Our target is an NAD(P)-binding domain-containing protein, or possibly a single domain of one. The site we are looking at combines an exposed strand, neighbouring loops and short helical stretches, with many acidic side chains set around patches of nonpolar surface.

Here is the target's sequence: MNVLLLGASGRIGQRTAAELLDRGHVVTGVSRSGAVEGVDDEDFVAVAGDATDADDVAKLAAGHDAVISTLGPDEDASPEILTTMMSAVIEGLRRAGVSRLVWTGGAGGLMVGPETMLIETADFPEEWEPVARAAIDAYNVLSDADDLAWSYVAPAALIEPGERTGEYRTADRELVADDDGESYISMADFAIALVDELEDGDAVHTYLGTGY

And here is the starting design, a minibinder of 94 residues: SEAEELFEDMLAELREDLESRENGYEVLKLRGEALPFRENDDGREDYLFRIFLRVRDADGNEKDFLFLLQFDADADAAEYDRARRLVVERVRRR

Predicted complex (target, then binder):
């Protein structure tokens, strides 16, 4: 497939590009500077783009089969930029006539009890809350876009660099924890989950949790 | 409740175990919370607890963990002890 990858210069983005290329996809990687390190492949091109600008997204997405987003706020940016980027990407894809979107989400809106989201737990870390809240707000914007074949794919509560195992679990709107109770996924396996969802599409219009 | 008391005892023992000379972690944060129970398909209740843990290892690296621990309504102290030991082992492994 011809895939537009937003946020390609990030740690998840670089791993997602590598996974896409290993599977024989053709990838256009977008970063604000137009530089993406660590990807050297004839089927990969890096381009500059602004994911807050719907015209820019539309021009970049035109002619692609699908879009994957690994966008997140820079440390210096207000977390609210996530909703700005979500709105611009939705509008840009509409203009470009591209329907398939796989979006890297946040774990904060995943359920940990019958009526409790992770972010709603009393001792949710205060340093995580601004970004987790913004990610949920972006999900709410995405959830109204019934005309797009979107998937909102969230990592586990913790995501870090780690081993590529190729084995992970998913859950519909629920936080995934392993047999020992830990909620964790490596960035390499999360990249696999993003590409698997792109290829198989079982979680269209779904807030999908991932983990072990 | 009795499950909440077992959980609080488990948290105290978890801190002690991680900070022991054998394990050598510095526990920077340890927050445990009972979550609303989840009914099984057959109407039985499970107890669900969330642990957030931040440790510093002997090399000075900080690591974060989040655990969701589920216990049957009739789980005893031995089951909570087993869960504690699994948490310690996961921290050591990662």
């Amino acid at each position: 497939m011809n895939v537009l990858l937003l946020g390609a210069s990030g740690r998840i983005g670089q791993r997602t590009a590598a996974e896409l290329l290993d599977r024989g996809h053709v990838v256009t990687g977008v970063s604000r500077s137009g530089a993406v390190e660590g990807v050297d492949d004839e089927d990969f091109v890096a381009v500059a783009g602004d994911a807050t600008d719907a015209d820019d997204v539309a021009k970049l997405a035109a002619g692609h089969d699908a879009v994957i987003s690994t966008l997140g706020p820079d440390e210096d940016a207000s977390p609210e930029i996530l909703t700005t980027m979500m709105s611009a990407v939705i509008e840009g894809l509409r203009r470009a006539g591209v329907s398939r979107l796989v979006w890297t989400g946040g774990a904060g809106g995943l359920m940990v009890g019958p009526e409790t989201m992770l972010i709603e737990t009393a001792d949710f870390p205060e340093e995580w809350e601004p970004v987790a809240r913004a990610a949920i707000d972006a999900y709410n914007v995405l959830s109204d876009a019934d005309d797009l074949a979107w998937s909102y794919v969230a990592p586990a509560a913790l995501i870090e660099p780690g081993e590529r195992t190729g084995e992970y679990r998913t859950a519909d709107r629920e936080l995934v924890a392993d047999d020992d109770g830990e909620s964790y996924i490596s960035m390499a396996d999360f990249a696999i989950a993003l590409v698997d969802e792109l290829e198989d599409g079982d979680a269209v219009h779904t807030y999908l949790g991932t983990g072990y | 409740s009795e499950a909440e008391e077992l959980f609080e005892d488990m948290l105290a023992e978890l801190r002690e175990d991680l900070e022991s000379r054998e394990n050598g972690y510095e526990v920077l944060k340890l927050r445990g919370e009972a979550l609303p129970f989840r009914e099984n398909d057959d109407g039985r209740e499970d107890y669900l607890f969330r642990i957030f843990l931040r440790v510093r290892d002997a090399d000075g690296n900080e690591k974060d963990f989040l655990f969701l621990l589920q216990f049957d309504a009739d789980a005893d102290a031995a089951e909570y002890d087993r869960a504690r030991r699994l948490v310690v082992e996961r921290v050591r492994r990662r």

Every structure and every effect on binding that follows is computed, not measured.

At the start, the binder's fourth strand runs along the target's strand, with backbone hydrogen bonds from binder Leu66 to target Ser183 and from binder Leu68 to target Gly181. The binder's first and third strands face the target's stretch from Thr121 to Trp128, and its second helix and tail lie beside a cluster of target carboxylates. Each round makes one or two substitutions in the best design so far, the incumbent, and is judged against it.

We begin with F37P + R90V, which gives a much poorer predicted binder. In the incumbent, the binder's loop residue Phe37 only grazes target Pro114, whereas Arg90, on the second helix, forms salt bridges with target Asp178, Asp180 and Glu182. Valine cannot pair with those charges, which may explain the loss, although proline also restricts the loop backbone. The variant has no reliable modelled placement, and we cannot separate the two effects.

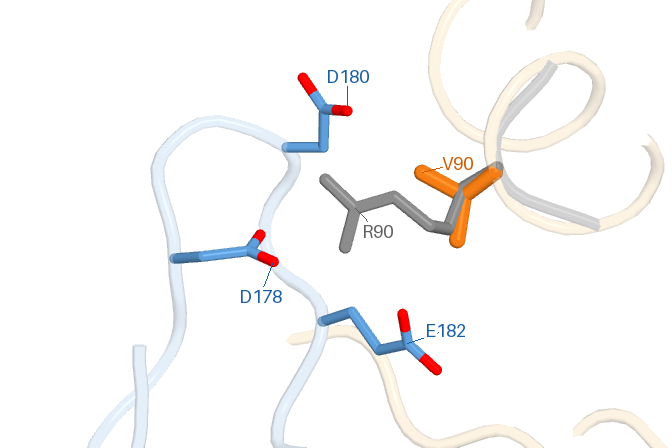
R90V is laid onto the earlier design's pose near target Asp178, Asp180 and Glu182, with the old side chain in gray, the new one in orange and target residues in blue. Here and below, any dashes link polar atoms that lie close in one sampled model; the description keeps to bonds found in a majority of the models.

Round two, P36M + F52W, is predicted to impair binding. In the binder's loop, Pro36 brushes target Pro114 and Thr116, and methionine settles more fully against Pro114. On the third strand, tryptophan covers target Pro125 and Trp128 just as Phe52 does. Elsewhere, however, binder Glu33 and Arg50 lose their hydrogen bonds to the backbone of target Asp123, and binder Leu68 parts from target Leu175. Perhaps the added bulk nudges the sheet out of position.

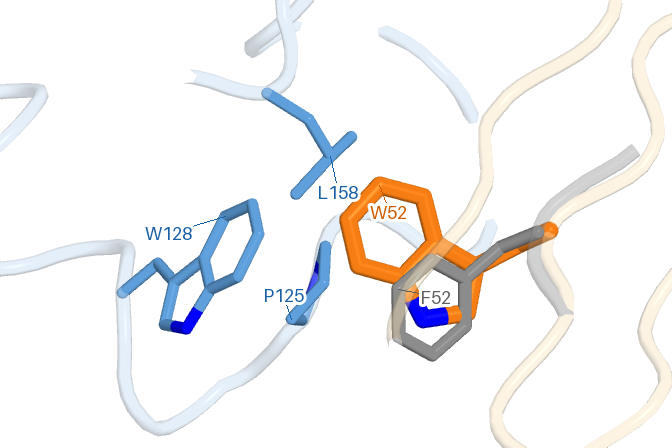
F52W is shown with target Pro125, Trp128 and Leu158.

Next comes F52M + R54S, predicted to be severely damaging. Both positions are on the binder's third strand, where Phe52 rests against target Pro125 and Trp128 and Arg54 pairs with target Glu127. Methionine lacks the flat ring that suits proline and tryptophan, and serine is short and uncharged. No dependable complex emerges, and either loss could be responsible.

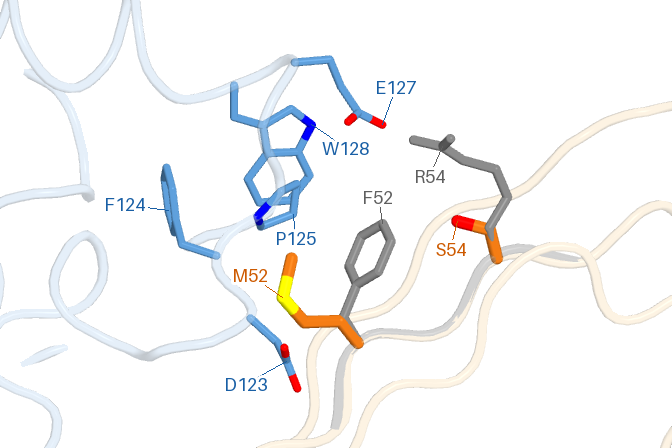
F52M + R54S is overlaid on the earlier design's pose, beside target Asp123, Phe124, Pro125, Glu127 and Trp128.

In round four, L48Y + D64H is predicted to impair binding greatly. Binder Leu48, on the third strand, hardly reaches target Val112, while Asp64, on the fourth, lies against target Leu158. Both become larger rings, and the variant cannot be placed with confidence. Crowding is possible, but such modest original contacts do not explain so large an effect.

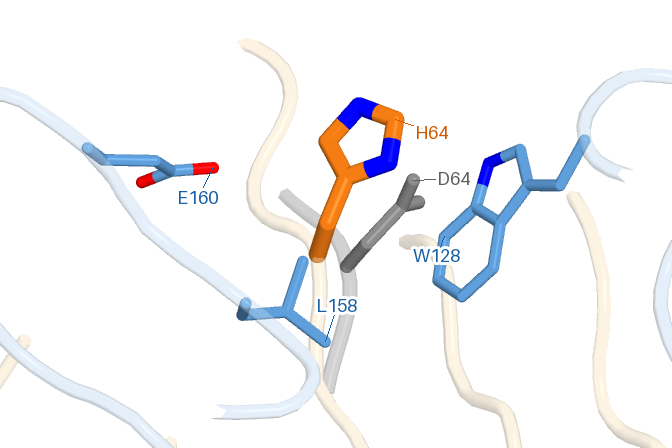
D64H appears with target Trp128, Leu158 and Glu160.

Round five, R38Q + F67K, yields a far poorer predicted binder. Arg38, on the binder's second strand, makes only glancing contact with target Pro114. Phe67 sits within the pairing strand and leans on target Gly181 and Glu182. Lysine might seem a natural partner for this acidic region, yet the variant's position on the target is uncertain. The ring's packing may matter more than a charge here, though we cannot rule out the other substitution.

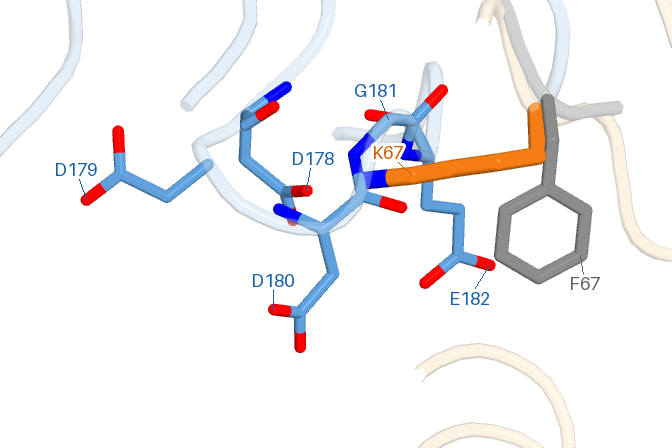
F67K is superimposed on the earlier design's pose, along target residues Asp178 to Glu182.

With E33D + F67L, round six is also predicted to be highly damaging. Glu33, on the binder's first strand, lies against target Thr121 and Ala122 and hydrogen bonds to the backbone of Ala122 and Asp123. Aspartate keeps the charge but is one carbon shorter, so it may not reach. Leucine keeps binder position 67 nonpolar but gives up the ring. Without a trustworthy model of the complex, both remain suspects.

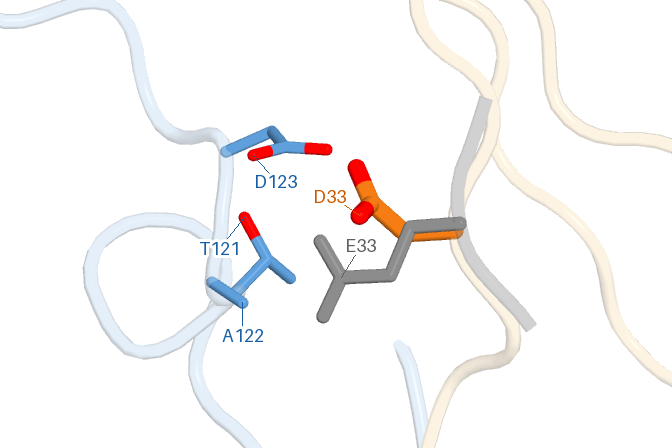
E33D is set on the earlier design's pose, next to target Thr121, Ala122 and Asp123.

Round seven is a single substitution, L86R, and it is predicted to improve binding. Leu86, on the binder's second helix, scarcely meets target Asp180. Arginine lies along that residue and forms a salt bridge with it. The likely benefit is a long, positive side chain that reaches a carboxylate for which leucine offers no partner. This variant becomes the incumbent.

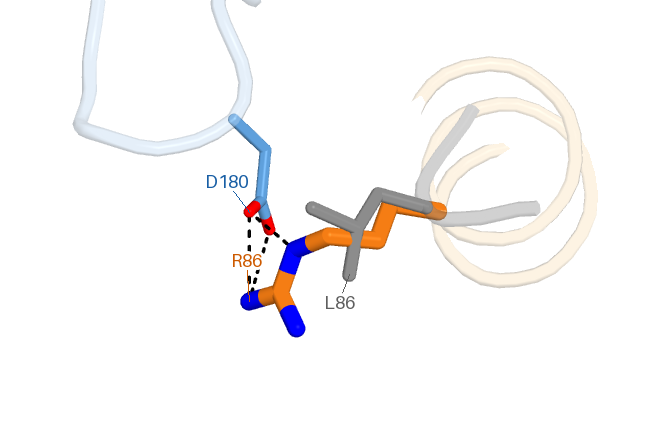
L86R is shown beside target Asp180.

Round eight brings R94Y, which is predicted to impair binding severely. Arg94, at the binder's very end, forms salt bridges with target Glu160 and Glu182 and rests on Tyr184. Tyrosine could in principle offer ring packing, but it carries no positive charge, and no convincing bound arrangement is found. That suggests the charge pairing helps hold this end of the interface.

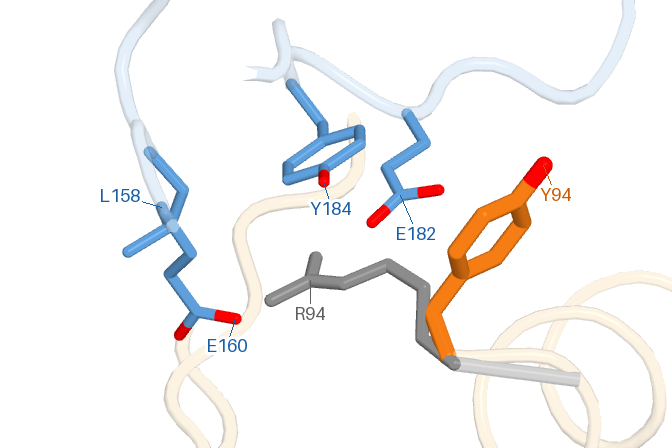
R94Y is laid over the earlier design's pose, among target Leu158, Glu160, Glu182 and Tyr184.

In round nine, E33N + F67S makes a much poorer predicted binder. Asparagine removes the negative charge that binder Glu33 holds close to target Asp123, but its shorter reach may cost the hydrogen bonds to the target backbone. Serine strips away most of the surface that binder Phe67 presents to target Gly181 and Glu182. The placement is again unreliable, and since neither position has changed alone, we cannot divide the blame.

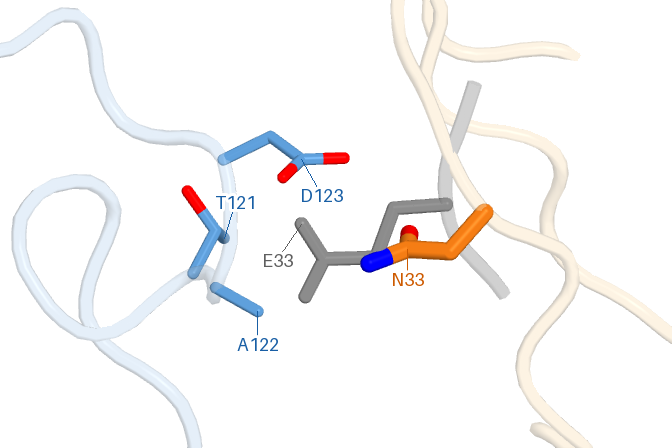
E33N is overlaid on the earlier design's pose with target Thr121, Ala122 and Asp123.

Round ten, F37P + R90A, is predicted to be advantageous. Binder Phe37 has no consistent contact in this incumbent, and proline just brushes target Pro114. Alanine gives up the salt bridges from binder Arg90 to target Asp178, Asp180 and Glu182, keeping only a faint touch on the latter two. Meanwhile binder Arg86 gains a hydrogen bond to the backbone of target Asp179.

Compare round one, which has the same proline and also removes Arg90. Arg86 is now present and may take over at the acidic loop, and alanine generally suits a helix better than valine does. Either difference could account for the reversal. Both substitutions are carried forward, with the credit undivided.

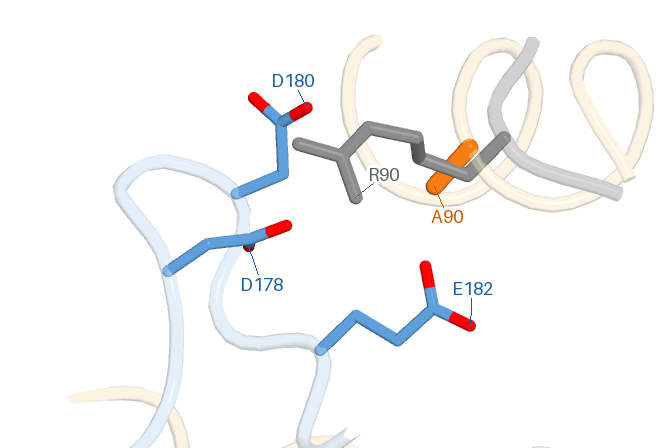
R90A is shown with target Asp178, Asp180 and Glu182.

Round eleven, R86D, produces a far poorer predicted binder. Binder Arg86 has its salt bridge and packing with target Asp180 and its hydrogen bond to Asp179, whereas aspartate keeps no lasting contact. Binder Arg50 also loses its hydrogen bond to target Thr121. A short, negative side chain is probably repelled by the acidic loop, which fits the earlier preference for arginine over leucine.

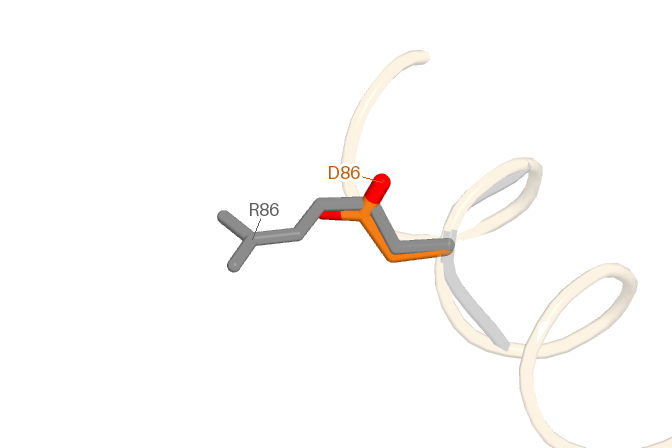
R86D is shown with the old binder laid onto the new pose and no target residue near enough to draw.

In round twelve, R31H is predicted to be tolerated, leaving binding about the same. On the binder's first strand, arginine and histidine both lie against target Asp123, and the variant adds a contact between binder Asp64 and target Trp128. Arg31 has no salt bridge to lose, which may be why it can be exchanged. The incumbent stays, with its arginine.

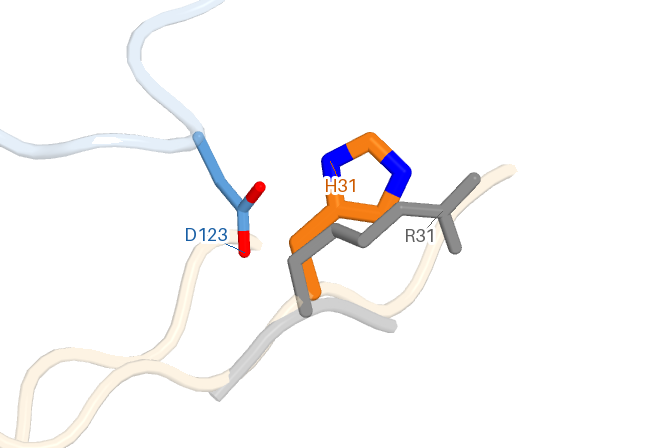
R31H appears next to target Asp123.

R54N, in round thirteen, is predicted to be very damaging. Binder Arg54 forms a salt bridge with target Glu127, and with the shorter, neutral asparagine the model settles on no credible complex. Together with the serine variant in round three, this points to a need for positive charge and reach at this position.

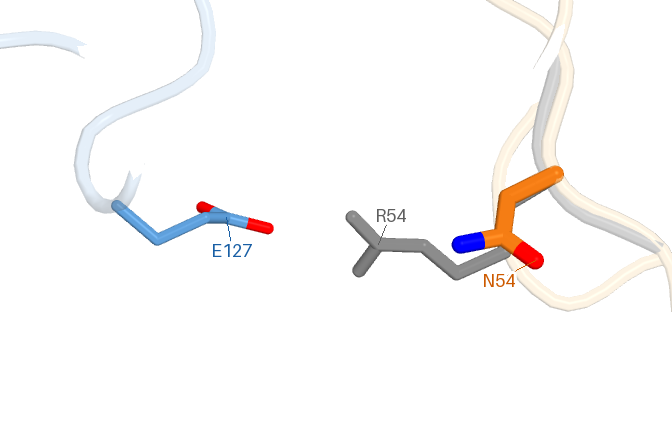
R54N is placed on the earlier design's pose, opposite target Glu127.

Round fourteen, L68Y, is predicted to impair binding sharply. On the binder's pairing strand, tyrosine retains leucine's contact with target Val112 and the backbone hydrogen bond to Gly181, and it adds contact with Leu175. But binder Leu35 comes away from target Val112, and binder Glu33 loses its hydrogen bond to the Asp123 backbone. The larger ring plausibly makes its own contact at the expense of the wider fit.

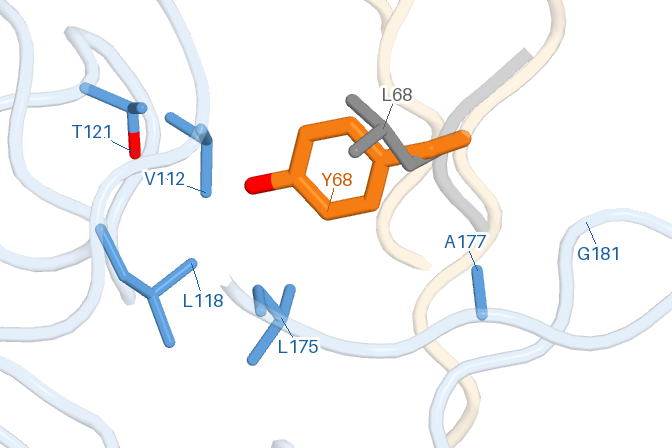
L68Y is shown among target Val112, Leu118, Thr121, Leu175, Ala177 and Gly181.

Round fifteen, R50L, gives a better predicted binder. Arg50, on the binder's third strand, hydrogen bonds to target Thr121 and lies against Thr121 and Asp123. Leucine keeps only the packing against Thr121, so the contacts alone do not explain the gain. Perhaps a compact, nonpolar side chain is less costly to bury here than a flexible, charged one. The substitution is kept.

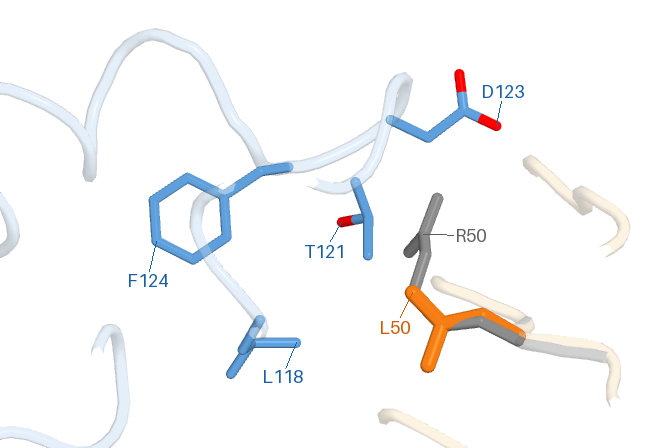
R50L is shown with target Leu118, Thr121, Asp123 and Phe124.

The best design overall therefore carries F37P + R50L + L86R + R90A. It is a far better predicted binder than the starting design, and its interface is modelled with confidence.

Here is its sequence: SEAEELFEDMLAELREDLESRENGYEVLKLRGEALPPRENDDGREDYLFLIFLRVRDADGNEKDFLFLLQFDADADAAEYDRARRRVVEAVRRR

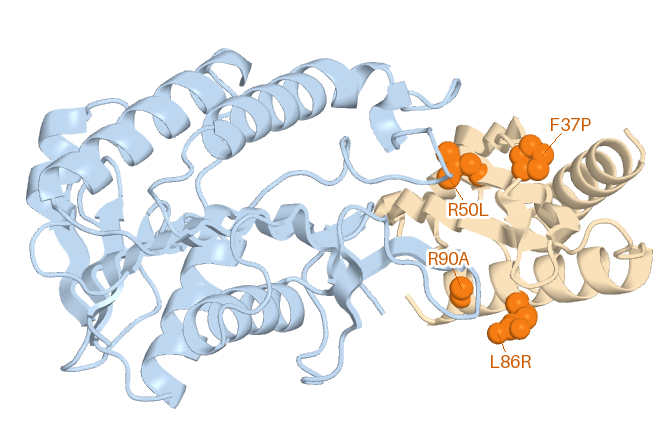
The whole final complex has the target in pale blue, the binder in pale orange and the side chains that differ from the start as orange spheres.

So what does this target want? The predictions favor a binder strand that pairs with target Gly181 and Ser183, carrying Leu66, Phe67 and Leu68 as nonpolar packing partners. Beside it, they favor binder Phe52 against target Pro125 and Trp128, leucine at binder position 50 against target Thr121, and binder Glu33 reaching the target backbone at Ala122 and Asp123. The case for Glu33, Phe52 and Phe67 rests on paired substitutions, and that for Leu66 on its modelled contacts alone.

They also favor long, positive side chains in particular places: binder Arg54 for target Glu127, binder Arg86 for target Asp180, which binder Arg93 also pairs with in the final model, and binder Arg94 for target Glu160 and Glu182. With Arg86 present, alanine at binder position 90 together with proline at 37 is preferred, and position 31 accepts histidine. What the predictions tell us to avoid in the binder is removing the charge at 54 or 94, putting an acid at 86, and adding bulk at 68, or possibly at 36 or 52, where a local contact can come at the cost of others across the sheet.